# Single swaps in a minibinder against a PemK/MazF family toxin

The target is a type II toxin-antitoxin system PemK/MazF family toxin from Lentilactobacillus.

Target sequence: MSPMDIYIADVFFDDNTGKSKHRPILVVDYNDKYLVTFKITTKFANKSKSIKQYYYRILDLGVAGLHRQSYIDTLQLVNITRDYVLSRRPIGQLSNRDKVNLFKFIKNNKAKQN

Starting binder sequence: MSKLEKLLEVASDKESLEKMLEYFRENREEVREIFKEEREKLFSGSGVLRSRELILIVLNIYFFDNYVEKEQ

The two are predicted to dock like this:
Amino acid sequence: MSPMDIYIADVFFDDNTGKSKHRPILVVDYNDKYLVTFKITTKFANKSKSIKQYYYRILDLGVAGLHRQSYIDTLQLVNITRDYVLSRRPIGQLSNRDKVNLFKFIKNNKAKQN
Amino acid sequence: MSKLEKLLEVASDKESLEKMLEYFRENREEVREIFKEEREKLFSGSGVLRSRELILIVLNIYFFDNYVEKEQ
């Protein structure tokens, strides 16, 4: 496992159903017990404008192991135990340009909220 | 007030990621100690972090660890 690897995990949801599903997660940091993650989703169109501004559109889907246009939900980080990870190997990793753009995206949105 | 707040203020004022990383390299030992403490707080349990400031701290720690400390 390396930082910015993408795994499949059993996580609760961003779409009002409240149900957990097998979803891609971006692992930003980890230790022996916990992962610090962002949720990844294809569910973008039905979000409010104010929420959409925190959804980072992933540019390089192939290297990320993603098959549909997907977004990183940056409204929150979710710390989960390793038990929630379902895949033994990462499905992919963010490209270098997506790593840099994600940082700029979050930095820019912090300034807007202040 | 805090060393962390001052560090982040300076880092956020850098015009590019590369200039931010250079600031981290120039202050490596102080940055390492500050981020070590913050990283320990992150792993105190499972949960959700909604603070934009804390989320940005997590990304600063990623770039410091992977582009300054690992030098790979």

Every structure and effect reported here comes from modelling the complex and rating its interface, and none is measured.

## Ala11→Lys

The starting binder serves as the template, meaning the best design so far, which only an improved mutant replaces. Its Ala11, in helix 1, grazes target Lys107. With lysine here, predicted binding is essentially unchanged. The new residue finds no stable partner, and binder Lys14 loses its backbone hydrogen bond to target Lys107 at no evident cost.

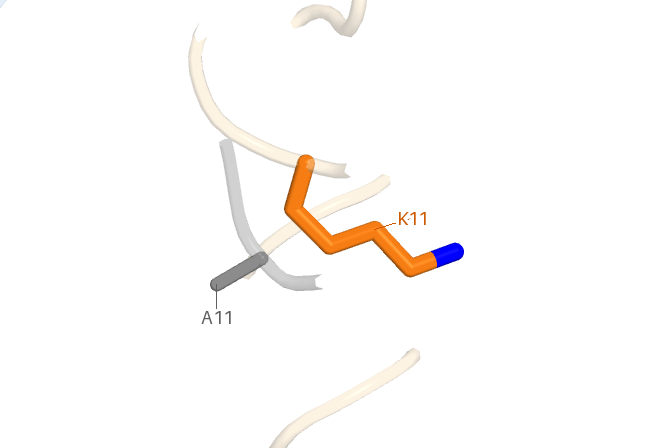
Ala11→Lys, with the old side chain gray and the new one orange; target residues, blue in other close-ups, are too distant to be drawn. The close-ups each come from a single predicted structure, whose polar contacts are dashed; only those that persist from model to model count as bonds in the text.

## Phe43→His

Binder Phe43, in helix 2, rests against target Asp29, Tyr30, Asn31, Tyr34 and Val36. The histidine mutant is a much poorer predicted binder. It hydrogen-bonds to target Asp29 but loses Tyr34, suggesting that a polar ring is a poor substitute for hydrophobic packing on this patch.

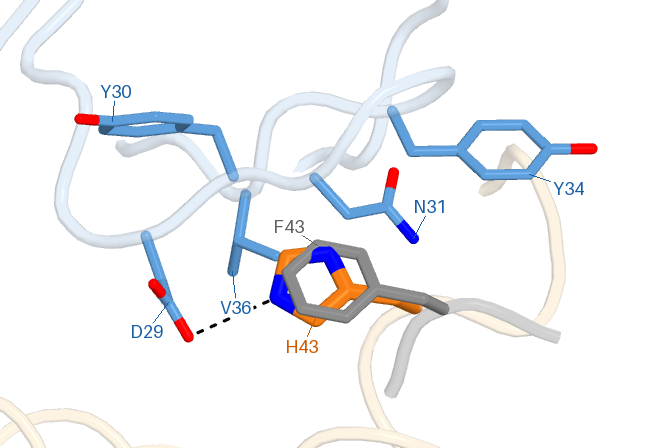
Phe43→His beside target Asp29, Tyr30, Asn31, Tyr34 and Val36.

## Ile61→Leu

In helix 3, binder Ile61 makes only glancing contact with target Asp29. Predicted binding is weaker with leucine. It has no lasting target contact, and binder Arg52 and Leu56 lose their packing against target Lys110 and Phe103, respectively. The helix may shift, but the local contacts do not explain the result.

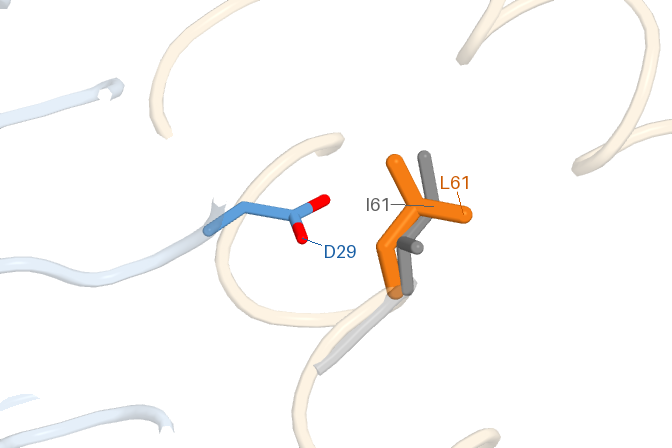
Ile61→Leu near target Asp29.

## Leu59→Ala

Binder Leu59, also in helix 3, lies against target Phe103 and Ile106. Trimming it to alanine leaves predicted binding about the same. Alanine still reaches target Phe103, which gains a contact from binder Asn60 while losing one from Leu56. The neighbors may be compensating for the missing bulk.

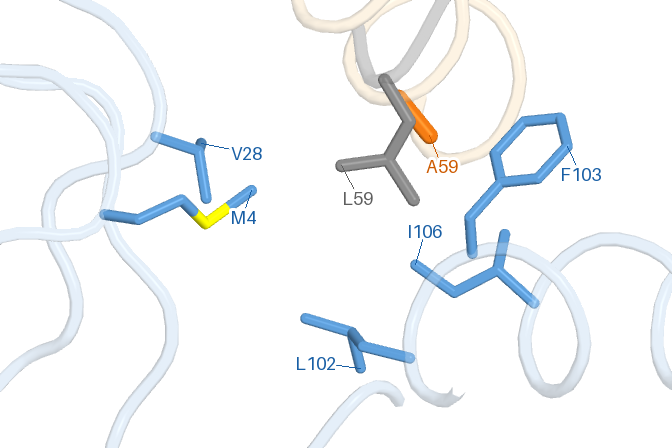
Leu59→Ala with target Met4, Val28, Leu102, Phe103 and Ile106.

## Arg52→Ile

Arg52, in the binder's helix 3, contacts target Tyr54, Lys110 and Gln113 and hydrogen-bonds to the backbone of Thr74. Isoleucine is strongly disfavored by the calculation, and the binder can no longer be placed reliably. A short, branched hydrocarbon probably lacks both the reach and the hydrogen-bond donors that this site uses.

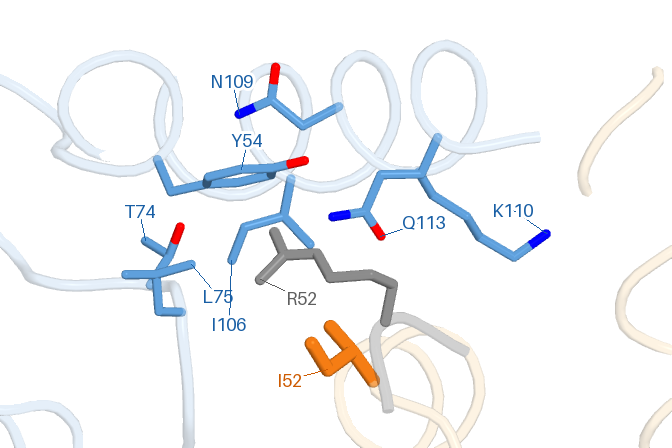
Arg52→Ile laid onto the template's pose, near target Tyr54, Thr74, Lys110 and Gln113.

## Tyr62→Leu

Farther along helix 3, binder Tyr62 nestles against target Pro3, Met4 and Lys99. Swapping it for leucine greatly reduces predicted binding. The modelled arrangement is uncertain, but a plausible reason is that leucine cannot offer these side chains the broad face of a ring.

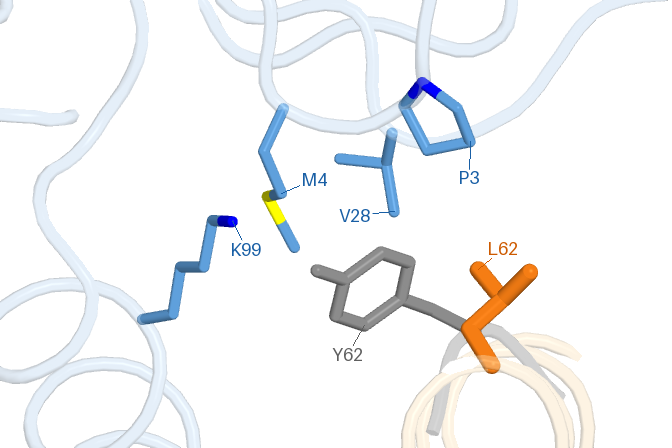
Tyr62→Leu laid onto the template's pose, with target Pro3, Met4, Val28 and Lys99.

## Ala11→Asp

Binder Ala11, at the fringe of the interface by target Lys107, becomes aspartate. Predicted binding is far weaker, and no dependable complex emerges. The nearby positive charge evidently does not rescue the acid. Aspartate's low helix propensity may unsettle helix 1, though no contacts are available to support this.

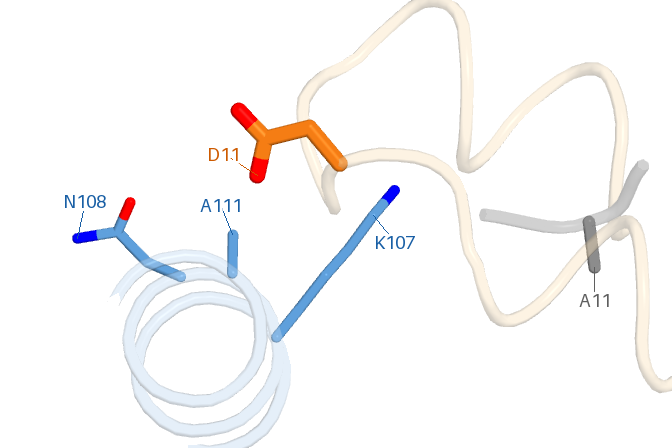
Ala11→Asp laid onto the template's pose, near target Lys107, Asn108 and Ala111.

## Glu53→Ile

Binder Glu53, early in helix 3, leans on target Lys110. Isoleucine makes a far poorer predicted binder, whose position on the target is unresolved. The swap removes a negative charge beside a lysine, so lost electrostatic attraction may contribute, although the template shows no salt bridge here.

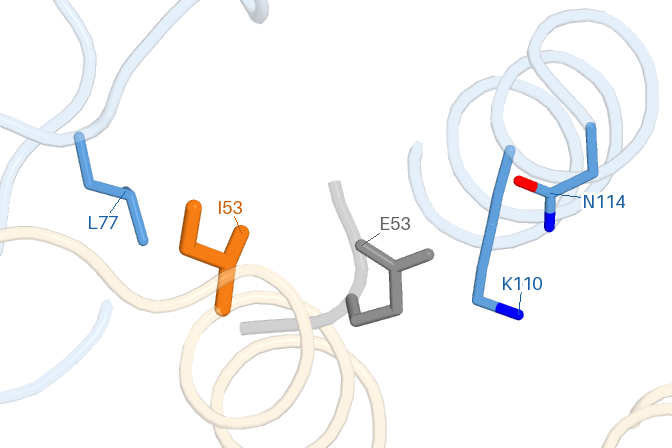
Glu53→Ile laid onto the template's pose, with target Leu77, Lys110 and Asn114.

## Phe63→Tyr

Phe63, in the binder's helix 3, covers target Val100 and Phe103. The calculation heavily disfavors tyrosine and yields no trustworthy placement. Since only a hydroxyl is added, the likely difficulty is fitting a polar group into a close, nonpolar contact.

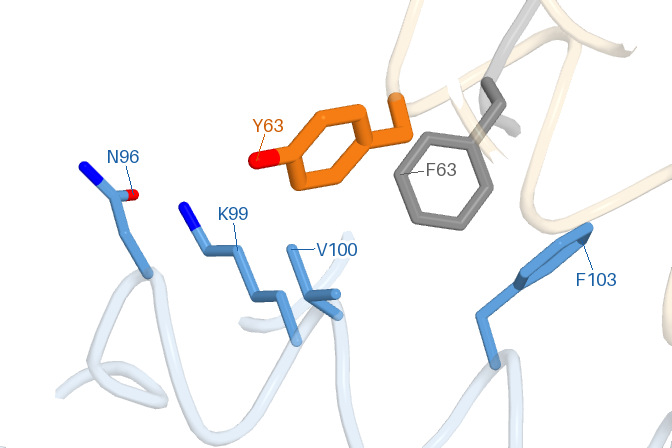
Phe63→Tyr with target Asn96, Lys99, Val100 and Phe103.

## Phe43→Val

Valine replaces binder Phe43 on the target patch formed by Asp29, Tyr30, Asn31, Tyr34 and Val36. Predicted binding is reduced. The mutant adds a backbone hydrogen bond to target Asn31 but touches neither tyrosine from this position, so valine appears too short to span the patch.

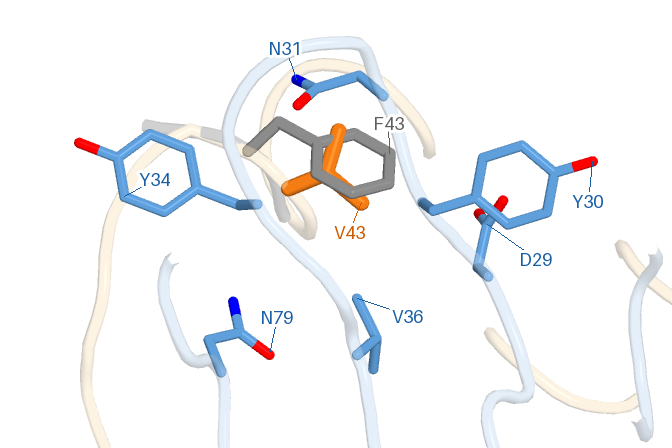
Phe43→Val beside target Asp29, Tyr30, Asn31, Tyr34 and Val36.

## Leu59→Tyr

Binder Leu59, which meets target Phe103 and Ile106, is swapped for tyrosine. Predicted binding falls sharply, leaving the complex poorly defined. Given that alanine is tolerated, the site probably accepts spare room more readily than a bulky ring with a polar tip.

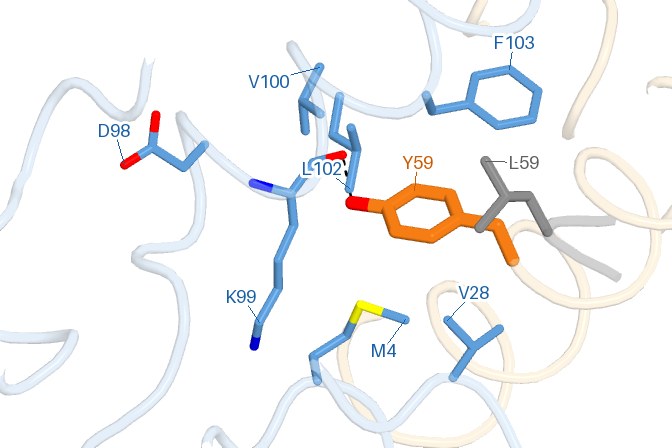
Leu59→Tyr among target Met4, Val28, Lys99, Leu102 and Phe103.

## Tyr62→Phe

This swap takes the hydroxyl off binder Tyr62, the partner of target Pro3, Met4 and Lys99. The mutant is a poorer predicted binder, although its ring keeps all three contacts. The hydroxyl therefore seems to matter, perhaps through a polar interaction with target Lys99, while the larger loss with leucine suggests that the ring contributes too.

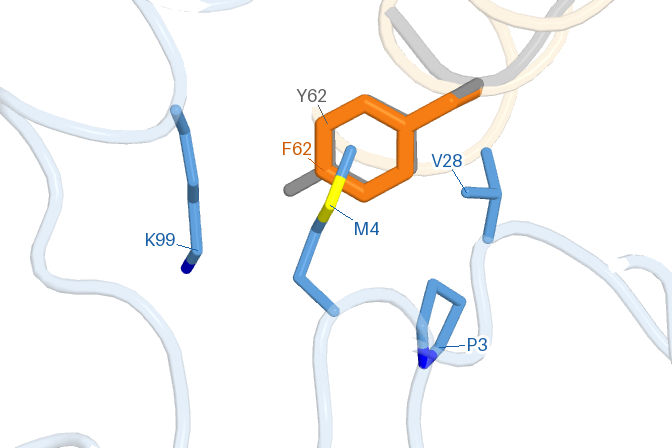
Tyr62→Phe with target Pro3, Met4, Val28 and Lys99.

## Ala11→Leu

Leucine takes the place of binder Ala11, which just brushes target Lys107. Predicted binding is improved, and this mutant becomes the template. Leu11 forms a backbone hydrogen bond to target Lys107, and binder Arg52 gains a further hydrogen bond to target Thr74. With no new packing from the leucine side chain, the benefit may be indirect, through how helix 1 sits.

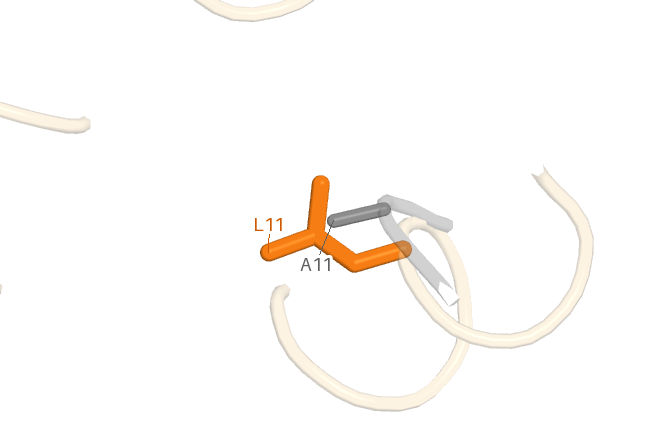
Ala11→Leu, with no target residue near enough to draw.

## Leu11→Ile

Binder Leu11, whose backbone bonds to target Lys107, is exchanged for its isomer. Predicted binding is about level, so leucine stays. Isoleucine only skims target Lys107, which suggests that the hydrogen bond is dispensable and that a larger nonpolar side chain is the useful feature.

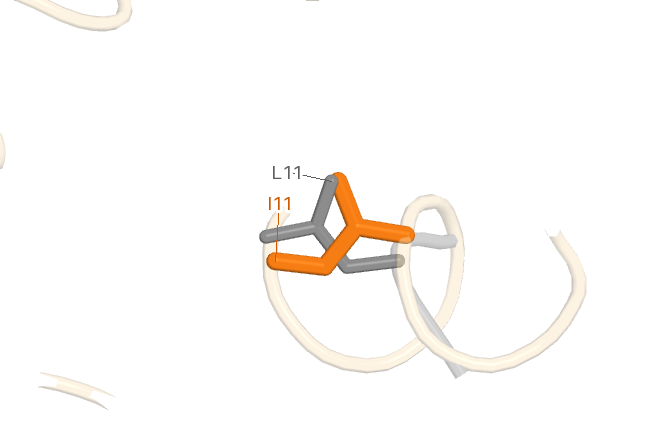
Leu11→Ile, with no target residue in drawing range.

## Phe43→Leu

Binder Phe43, spanning target Asp29, Tyr30, Asn31, Tyr34 and Val36, becomes leucine. The calculation favors this swap, which joins Leu11 in the template. Leu43 keeps all five contacts and adds a backbone hydrogen bond to target Asn31. Elsewhere, binder Arg39 gains packing against target Asp29, while binder Ser46 loses target Tyr34 and binder Arg52 and Glu53 lose target Lys110. Valine makes the same hydrogen bond, so leucine's advantage probably lies in making it while still covering the whole patch.

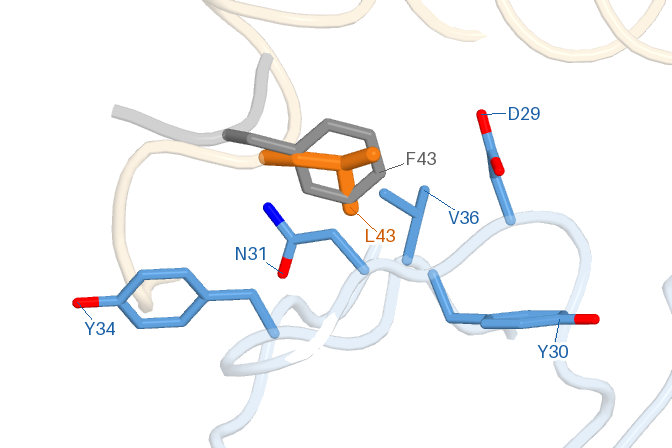
Phe43→Leu beside target Asp29, Tyr30, Asn31, Tyr34 and Val36.

## Lys14→Pro

In the loop after helix 1, binder Lys14 makes a backbone hydrogen bond to target Lys107. With proline, predicted binding is much weaker. The bond passes to binder Asp13, while binder Met20 and Leu56 lose target Phe103 and binder Leu49 loses its packing against target Leu77. Ala11→Lys loses the same bond harmlessly, so the likelier cause is that proline's rigid backbone reshapes the loop and disturbs wider packing.

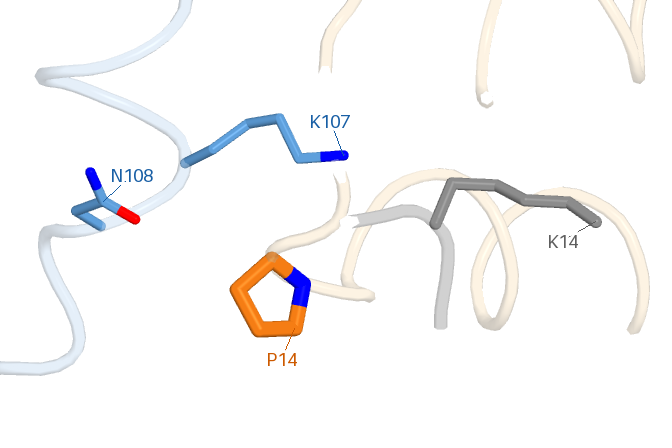
Lys14→Pro near target Lys107 and Asn108, with the old binder laid onto the new pose.

## Asp13→Ser

Binder Asp13 ends helix 1 and has no persistent contact with the target. The calculation is indifferent to serine, and the template is kept. Serine finds no partner either, consistent with a side chain outside the interface.

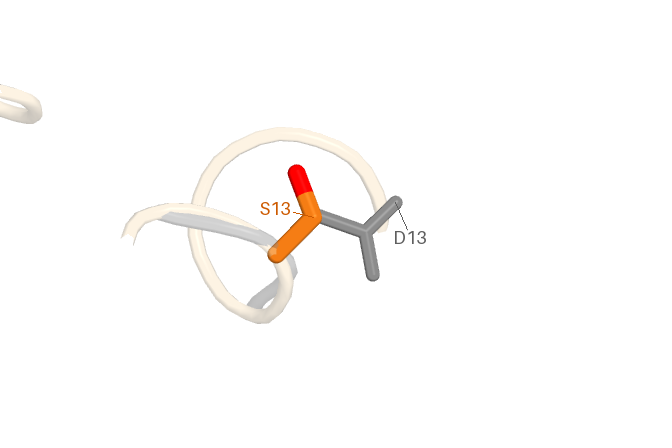
Asp13→Ser, with no target residue close enough to show.

## Arg52→Met

In this template, binder Arg52 lies along target Tyr54 and Gln113 and hydrogen-bonds to both the backbone and side chain of Thr74. Methionine gives a much poorer predicted binder with no reliable placement. As a long, flexible nonpolar chain fares badly just as isoleucine does, arginine's charged, hydrogen-bonding tip is probably what counts.

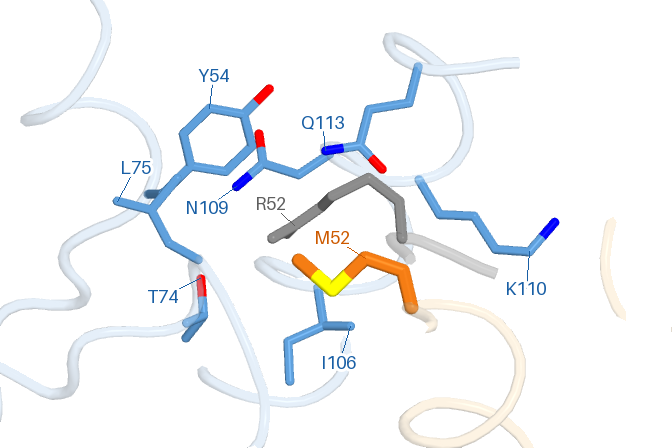
Arg52→Met with target Tyr54, Thr74, Lys110 and Gln113.

## Arg50→Glu

Binder Arg50, in the loop before helix 3, hydrogen-bonds to target Gln76. Reversing its charge leaves predicted binding practically unchanged, and the swap is not retained. Glutamate also bonds to target Gln76 and rests against it. An amide can both donate and accept hydrogen bonds, which may explain why either charge serves.

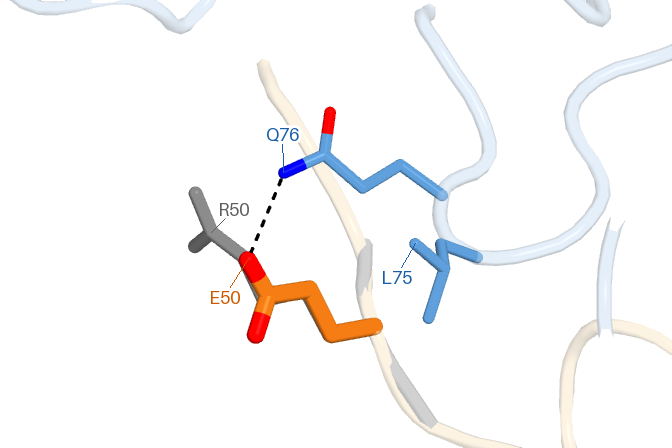
Arg50→Glu beside target Leu75 and Gln76.

## The design with Ala11→Leu and Phe43→Leu

The best design overall carries these two swaps. It is a far better predicted binder than the starting sequence, and its interface is modelled with confidence.

Final binder sequence: MSKLEKLLEVLSDKESLEKMLEYFRENREEVREIFKEEREKLLSGSGVLRSRELILIVLNIYFFDNYVEKEQ

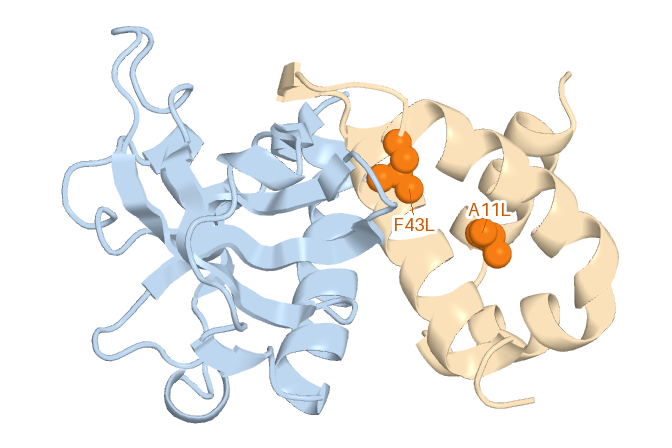
The final complex, with the target pale blue, the binder pale orange and the changed side chains, Leu11 and Leu43, as orange spheres.

## What the predictions favor for this target

Much of the modelled interface rests on binder helix 3, where Ile55, Leu56, Val58, Leu59 and Phe63 cover a nonpolar target surface that includes Val28, Phe38, Leu77, Val100, Phe103 and Ile106. Binder Gly47 and Leu49 pair backbone to backbone with target Asn79 and Leu77, and binder Arg39 forms a salt bridge with target Asp29, although no swap tests these three binder residues.

On the binder, the predictions favor arginine at 52 to reach target Thr74, tyrosine at 62 against target Pro3, Met4 and Lys99, phenylalanine over tyrosine at 63, and glutamate over isoleucine at 53. Position 43 calls for a nonpolar side chain long enough to meet target Tyr30 and Tyr34, with leucine the best of those tried. Leucine or isoleucine suits position 11, while 13 accepts serine, 50 accepts either charge and 59 can shrink to alanine.

The same predictions argue against polar rings at 43, 59 and 63, valine at 43, nonpolar replacements at 52, and loss of the ring or hydroxyl at 62. They also disfavor aspartate at 11, proline at 14 and leucine at 61, so a side chain that makes little contact with the target is not necessarily free to change.